# Mutating a nanobody against a Bacillales adhesin

The target is an adhesin from Bacillales, possibly a single domain of the full protein. Its binding site combines a helix face, neighboring strands and a loop.

Target sequence: MTITDEAREFIEKMMKEAGVSTLRIGYAGAGCCGPSYQLSLEKPQENDAVSLVNEVEVAVDPQVADQVSGLTLGYIQDEQGAGLTMSGGSSCC

Starting nanobody (VHH), numbered sequentially along the chain, as is the target: QLQLVESGGGLVQAGGSMRLSCAASRNIRRWEIGWHRQAPGKQRELVAKIVDTLTYHADSVKGRFTISRDNTKNTVYLQMNSLKVEDTAVYYCAASRYKRPEVYWGQGTQVTVSS

Predicted complex (target, then binder):
Amino acid sequence: MTITDEAREFIEKMMKEAGVSTLRIGYAGAGCCGPSYQLSLEKPQENDAVSLVNEVEVAVDPQVADQVSGLTLGYIQDEQGAGLTMSGGSSCC
Amino acid sequence: QLQLVESGGGLVQAGGSMRLSCAASRNIRRWEIGWHRQAPGKQRELVAKIVDTLTYHADSVKGRFTISRDNTKNTVYLQMNSLKVEDTAVYYCAASRYKRPEVYWGQGTQVTVSS
């Protein structure tokens, strides 16, 4: 998993506002291409894989580790506007 | 200008459920959208926030409230389950953009939880 500098800045702002120091990537049920994931600011769960990604503490539910390993959390500007986005994933549906 | 209209509030018994809606007057896909609440005599507090797929929930509501959005309707929701009397407050929707100073607020919707 990759986090761009712009995404790190945004995540750190939200962490400061929330009083939480971890980005969690949780299991969100079955999806078209395997398990779905959800990004949230919360403490790691007991079985999460915890690591630092571009100075951000990231906790990944083992059930979605393969789904998120190649993803990039970044800042993007496109026809939908500017903001935070996750890219590099496969679109099965 | 962005207009936000909250709906879905009302009276509910403790243990019950309620879903609040925040309808935006324009596309809010890339916006930071939050639900805040203000109980009588208390300061307004952030309850939940969503930016794209990233969510946050305050510890006091974690596991009971869920923020979500439907970008096709320019609407953000707050699903509130297992409601407690202390959840009684006026709930406000707020919207802002990353690195922009403006914050837009709705008028608020009253949620009252009776025991």
């Amino acid at each position: 998993m990759t986090i761009t500098d712009e995404a790190r800045e945004f995540i750190e702002k939200m962490m400061k506002e929330a009083g939480v120091s971890t980005l969690r990537i949780g299991y969100a049920g079955a999806g078209c291409c395997g398990p779905s994931y959800q990004l949230s600011l919360e403490k790691p769960q007991e079985n999460d894989a915890v690591s630092l990604v571009n100075e951000v503490e990231v906790a990944v539910d083992p059930q979605v580790a393969d789904q998120v390993s190649g993803l990039t959390l970044g800042y993007i500007q496109d026809e939908q506007g500017a903001g935070l986005t996750m890219s590099g994933g496969s679109s099965c549906c | 200008q962005l207009q936000l209209v909250e709906s879905g509030g009302g009276l509910v018994q403790a243990g019950g459920s309620m879903r609040l809606s925040c309808a935006a007057s324009r596309n809010i896909r890339r916006w930071e959208i939050g639900w805040h609440r203000q109980a009588p005599g208390k300061q307004r507090e952030l309850v939940a926030k969503i930016v794209d797929t990233l969510t946050y929930h305050a510890d006091s509501v974690k596991g009971r409230f869920t923020i979500s959005r439907d970008n096709t309707k320019n609407t953000v929701y707050l699903q509130m389950n297992s409601l407690k009397v202390e959840d009684t407050a006026v709930y406000y929707c707020a919207a802002s953009r990353y690195k922009r100073p403006e914050v837009y607020w709705g008028q608020g919707t009253q949620v009252t939880v009776s025991s």

All structures and outcomes here come from computational prediction, and none is measured in an experiment.

At the start, the binder's CDR2 lies along target strand Q38–E42, with binder V51 against the helix at F10 and M14. CDR1 reaches the target loop around D78, while Y98 of CDR3 meets target F10 and Y75. Each variant is made from the running best and compared with it.

## CDR2 at the strands, CDR1 at the loop

D52Y is predicted to impair binding. Binder D52 only grazes target L84, T85 and M86. The tyrosine rests against L84, and binder T53 gains contact with M86, so the contacts do not explain the loss.

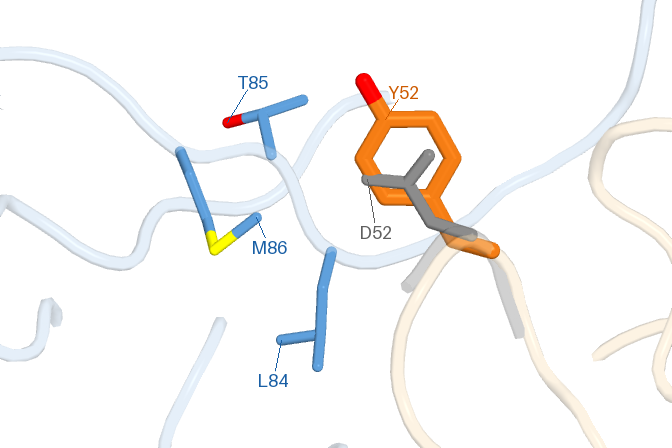
D52Y beside target L84, T85 and M86, with the old side chain gray, the new one orange and target residues blue. Only one of the repeated predictions is pictured each time, with dashes for its possible hydrogen bonds; some don't hold up in repeat predictions, and the text doesn't count them.

With R30Y and T53Y together, the modelled interaction gets much weaker. Binder R30 normally forms a salt bridge with target D78 and lies against I76, Q80, G81 and A82, while the backbone of binder T53 hydrogen-bonds to target Q38. The variant cannot be placed reliably on the target, and the effects of the two tyrosines cannot be separated.

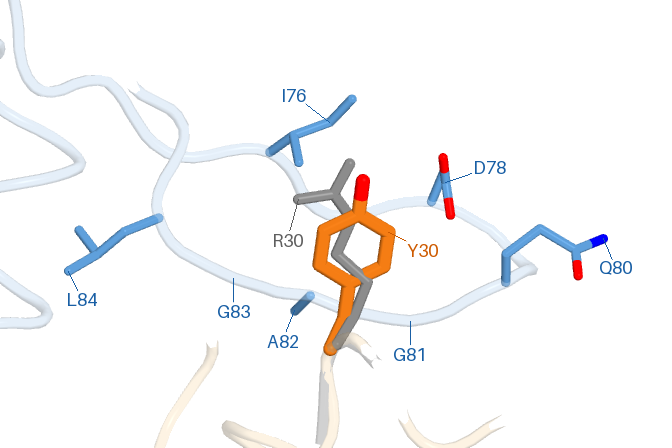
R30Y with target I76, D78 and Q80 through L84.

L54Y sharply reduces predicted binding. Binder L54 sits among target M14, L39, S40, L41 and L84, a largely hydrophobic pocket between helix and strands. A long, rigid ring with a polar tip may not fit there, though the variant's binding geometry is too uncertain to confirm this.

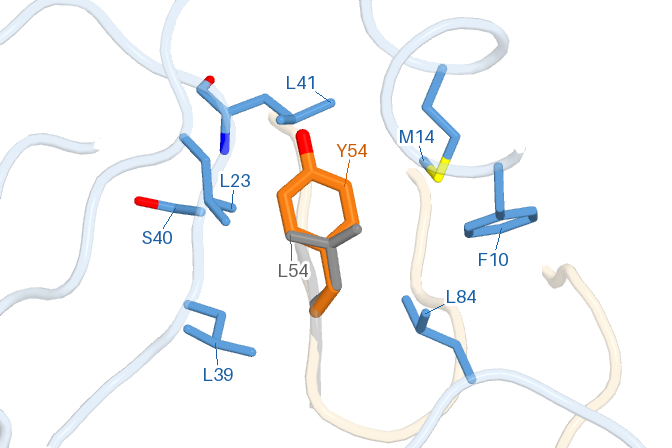
L54Y, laid onto the earlier design's pose, among target M14, L23, L39, L41 and L84.

## Polar residues around the helix and loop

E32R is computed to be strongly unfavorable. In CDR1, E32 touches target F10 and forms a salt bridge with K13. No dependable complex emerges with arginine, plausibly because the charge reversal turns attraction to K13 into repulsion.

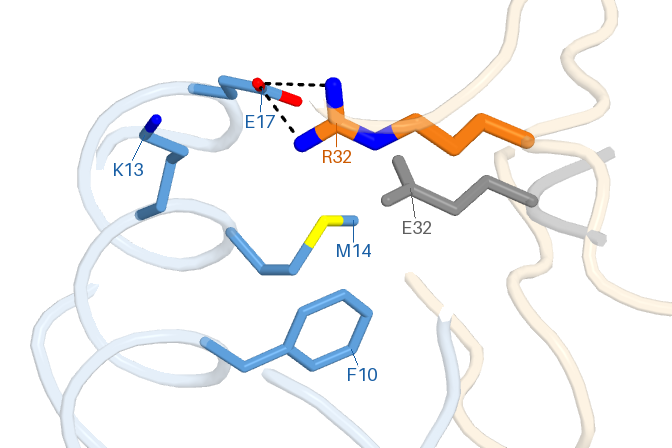
E32R facing target F10, K13, M14 and E17.

R29Q leaves predicted binding essentially unchanged. R29 of CDR1 leans on target Q80 and hydrogen-bonds to it, whereas glutamine only brushes it. A close approach between the positive charges of binder K49 and target K13 also disappears. Either the Q80 bond is worth little or the changes offset each other. The mutation is not kept.

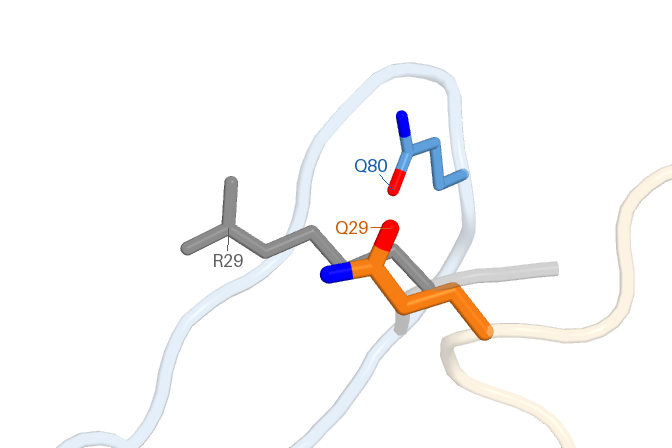
R29Q next to target Q80.

K49H makes the modelled interaction far weaker. K49 of CDR2 contacts target M14 and pairs with E17, despite sitting near the like charge of K13. Histidine is shorter and mostly neutral, so it probably cannot maintain the salt bridge, although this variant's placement is unresolved.

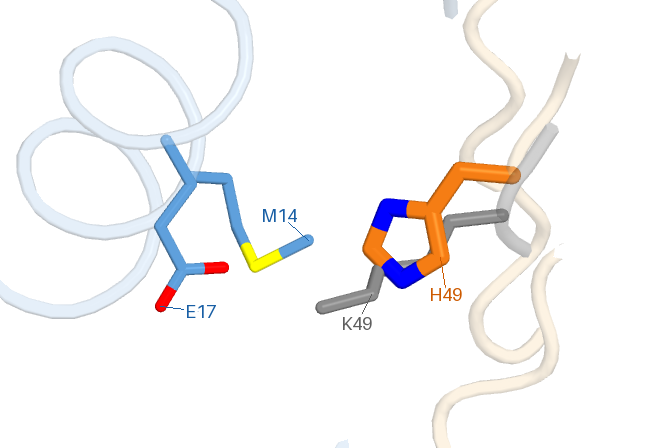
K49H near target M14 and E17.

## The hydrophobic surface between helix and strands

E32D combined with L54F is predicted to impair binding severely. Again, no trustworthy arrangement of the complex is found. Aspartate keeps the charge of binder E32 but may fall short of target K13, and phenylalanine may crowd the target pocket around M14, L39 and L41. Either or both could be responsible, and the starting design remains the running best.

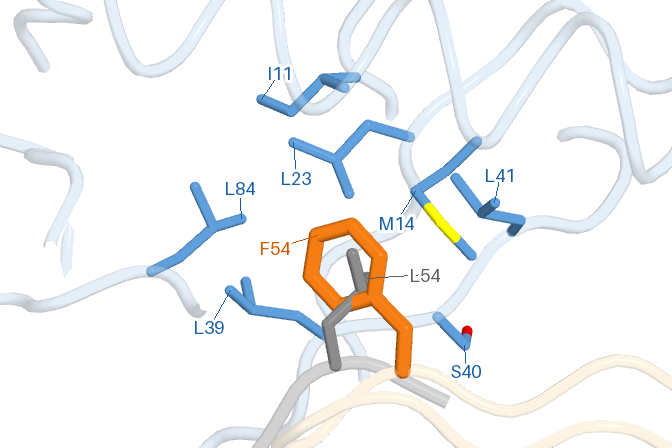
L54F among target I11, M14, L23, L39, L41 and L84.

V51W improves predicted binding and becomes the running best. The tryptophan keeps valine's contacts with target F10 and M14 and extends to L41. Its broad ring likely covers more hydrophobic surface between helix and strand. Binder R29 loses its hydrogen bond to target Q80, consistent with that bond being dispensable.

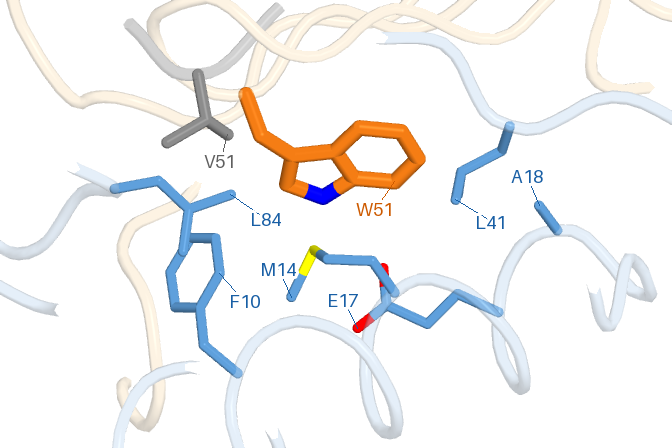
V51W with target F10, M14, E17, A18, L41 and L84.

## The target loop and the CDR3 flank

R30Y, now alone on the V51W background, is computed to be highly unfavorable. Binder R30 pairs with target D78 and lies along Q80 and G81, while tyrosine settles against G81 and A82 with no charge to offer D78. A salt bridge that the running best makes between binder K99 and target E9 is lost too.

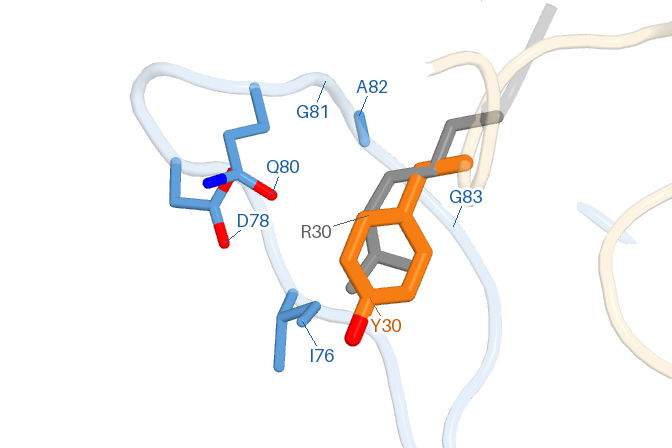
R30Y beside target D78, Q80, G81 and A82.

The modelled interaction gets weaker with N27Q plus R30S. Binder position 27 skims target Q80 with either side chain. Serine at 30 touches target G81 and A82 but gives up the D78 salt bridge. Binder L54 gains target L84, while binder Y98 loses A82 and binder K99 loses E9. The contacts point toward R30S, but this pair does not isolate it.

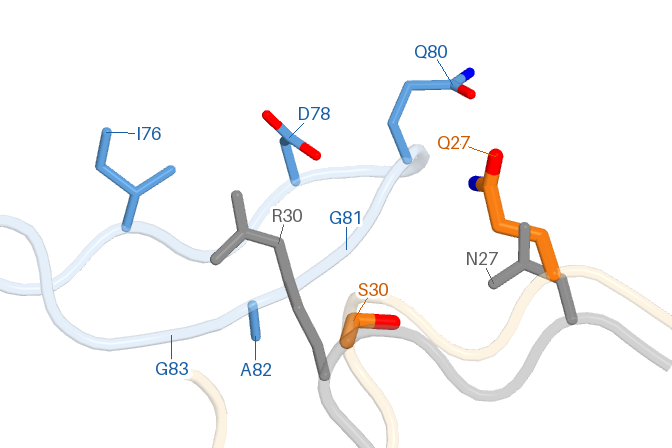
R30S and N27Q with target D78, Q80, G81 and A82.

Y98W reduces predicted binding. In the running best, Y98 of CDR3 spans target F10, K13, M14, Y75 and A82. Tryptophan holds all but M14, and binder K99 again parts from target E9. The larger ring may sit less snugly here, so the benefit of tryptophan at binder position 51 does not transfer.

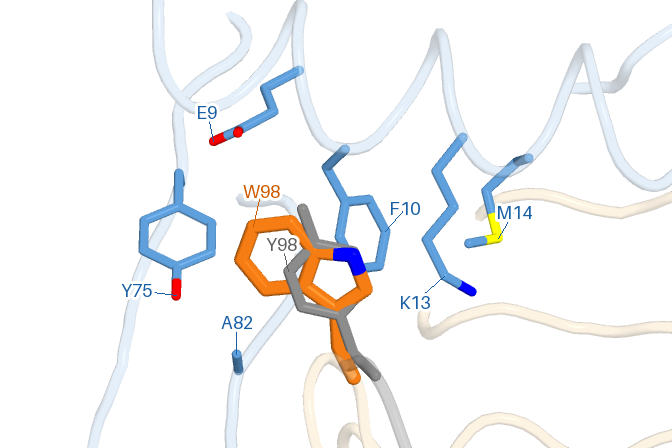
Y98W among target E9, F10, K13, M14, Y75 and A82.

R30K is computed to be unfavorable. Lysine stays positive and contacts target Q80, G81 and A82, yet it makes no salt bridge with D78, and the link from binder K99 to target E9 breaks. Charge alone appears insufficient: reaching D78 may take arginine's length and its broad guanidinium group.

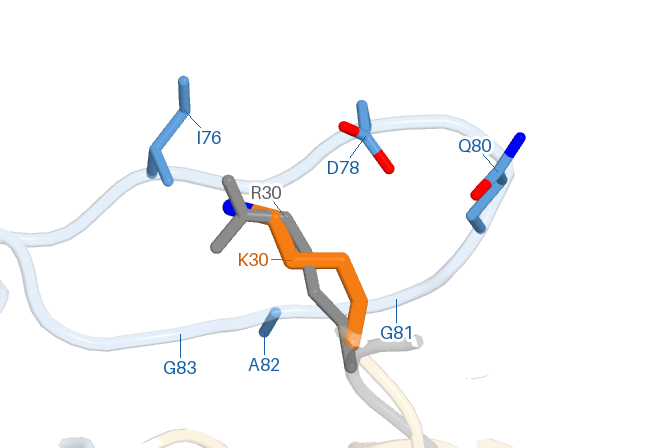
R30K near target D78, Q80, G81 and A82.

R30E is predicted to impair binding. Glutamate cannot pair with the acidic target D78 and makes only glancing contact with G81 and A82. Binder L54 picks up target L84, and binder Y98 loses target A82. Losing the D78 bridge is the likely cost, as with lysine. The V51W design remains the running best.

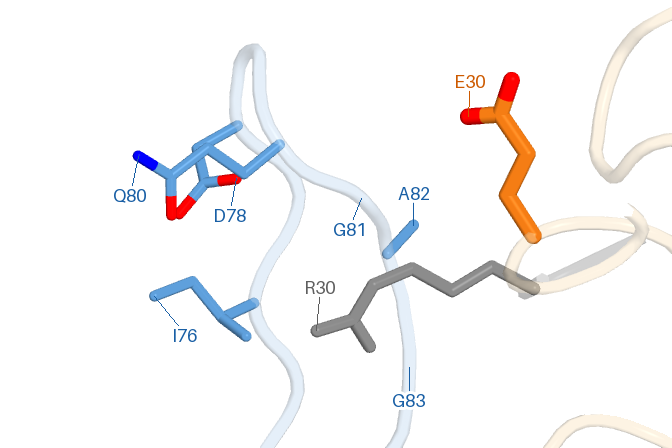
R30E near target D78, Q80, G81 and A82.

## The strand edge, the loop and the aromatic contacts

With R29P and T55I, the modelled interaction gets stronger, and both are carried forward. Binder I55 keeps threonine's backbone hydrogen bonds to target L39 and L41 and adds packing against Q38 and S40. Isoleucine is also β-branched, which suits strand pairing, and offers more nonpolar surface. Binder P29 rests on target Q80, which R29 had only skimmed in the V51W design.

Elsewhere, binder R30 gains a hydrogen bond to the target G81 backbone, and binder T53 gains a backbone hydrogen bond to Q38 and contact with M86. Neither mutation can be credited alone.

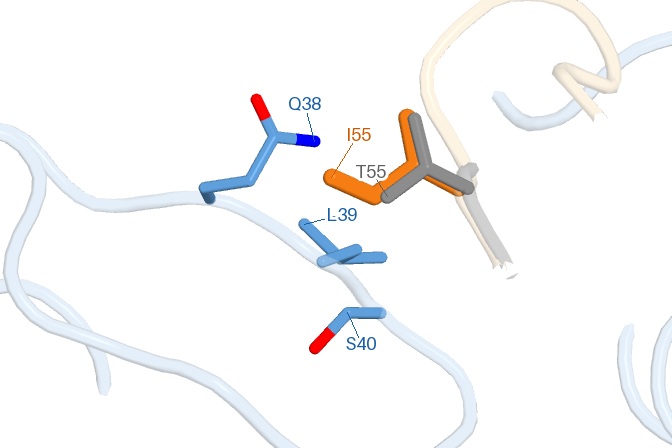
T55I along target Q38, L39 and S40.

R30G with Y56L greatly reduces predicted binding. Glycine removes the arginine's hold on target I76, D78, Q80 and G81, leaving a faint touch on A82. Leucine at 56, in CDR2, keeps target A18 and L41 but misses V20. Binder P29 leaves target Q80, binder T53 leaves M86, and binder W51 loses a hydrogen bond to E17, although binder L54 gains L84. The share due to each mutation is unknown.

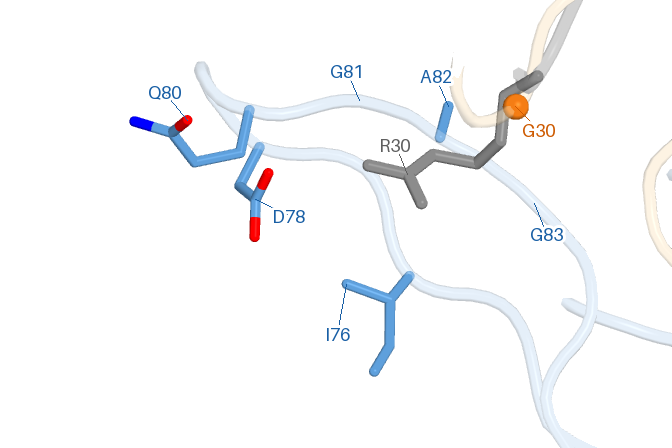
R30G with target I76, D78, Q80, G81 and A82.

R30F is predicted to impair binding heavily. The ring contacts target G81 and A82 but can make neither the D78 salt bridge nor the hydrogen bond to G81. Binder P29, W51, T53 and L54 change contacts just as in the previous variant, suggesting that position 30 influences how even CDR2 is seated.

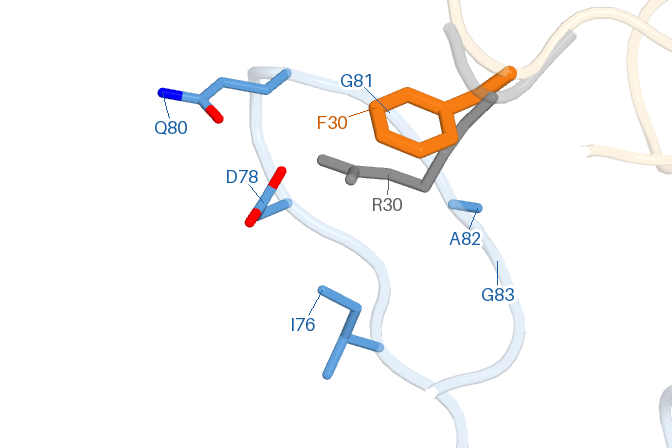
R30F with target I76, D78, Q80, G81 and A82.

Y56I together with Y98D is computed to be very unfavorable. Binder I56 loses target V20. Binder D98 keeps target F10 and gains a salt bridge with K13 and a hydrogen bond to Y75, but sheds the ring's packing against K13, M14, Y75 and A82. CDR1 rearranges its hydrogen bonds to the target backbone, binder L54 gains L84, and binder W51 loses target E17 and L41. The new polar bonds apparently do not repay the lost packing, though either mutation could dominate.

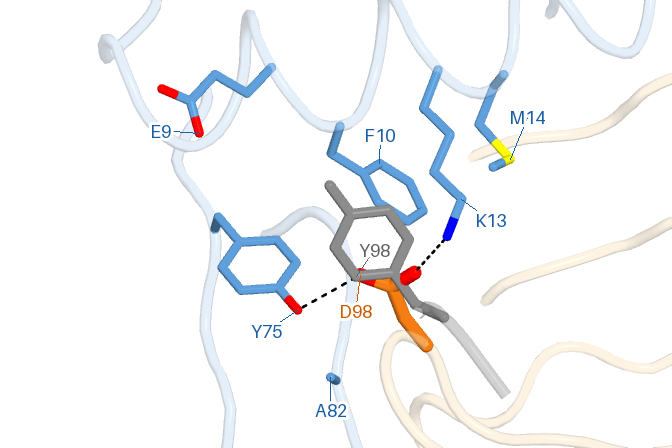
Y98D among target F10, K13, M14, Y75 and A82.

## The hydrophobic pocket and the loop

L54I is predicted to improve binding and joins the running best. Isoleucine retains target M14, L39, S40 and L41 and adds L23 and L84. It is the same size as leucine, so its different branching probably matches the pocket better. Contact with L84 also appears in unfavorable variants, which makes L23 the more distinctive gain. Binder K49 adds packing against target E17, while binder R30 loses its packing with G81, binder W51 its hydrogen bond to E17, and binder Y98 its contact with M14.

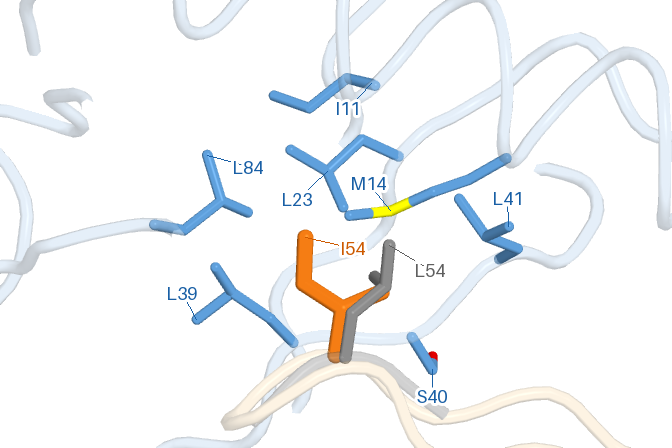
L54I among target M14, L23, L39, S40, L41 and L84.

R30F, repeated on this background, makes the modelled interaction much weaker. Phenylalanine spreads over target I76, G81, A82 and G83, but the D78 salt bridge and G81 hydrogen bond are gone, and binder P29 separates from target Q80. Wider packing does not seem to replace those polar bonds.

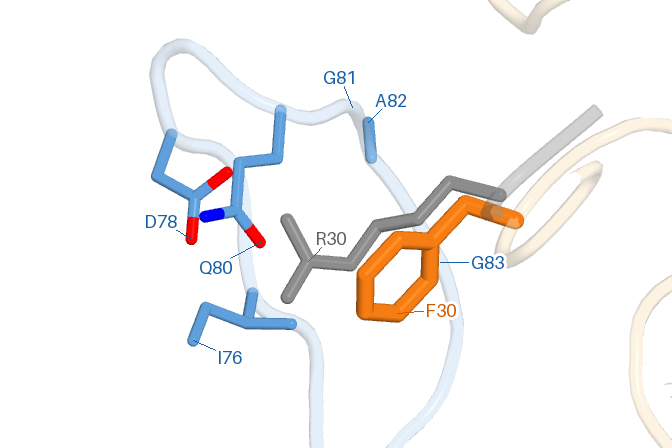
R30F beside target I76, D78, G81, A82 and G83.

## The whole interface

The overall best design carries R29P, V51W, L54I and T55I. Its predicted binding is far better than that of the start, and its interface is modelled with confidence.

Final sequence: QLQLVESGGGLVQAGGSMRLSCAASRNIPRWEIGWHRQAPGKQRELVAKIWDTIIYHADSVKGRFTISRDNTKNTVYLQMNSLKVEDTAVYYCAASRYKRPEVYWGQGTQVTVSS

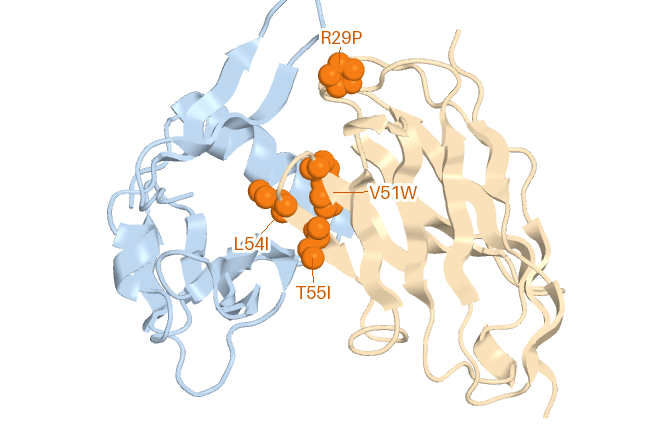
The final complex, with the target pale blue, the binder pale orange and side chains that differ from the start as orange spheres.

The predictions favor a CDR2 that pairs its backbone with target L39 and L41 and fits the adjoining hydrophobic surface. That means tryptophan at binder position 51, over target M14 and L41, and isoleucine at 54, reaching target L23. Isoleucine at 55 and proline at 29 are favored as a pair. At the loop, binder R30 outperforms every replacement tried, most likely through its salt bridge with target D78.

The predictions also favor keeping binder K49 opposite target E17, and binder Y98 against target F10 and Y75. Binder Y56, which reaches target V20, looks worth keeping, though it is changed only alongside other mutations. The binder changes to avoid are aromatic rings at 54, tyrosine at 52, tryptophan at 98, histidine at 49, arginine at 32 and the loss of arginine at 30.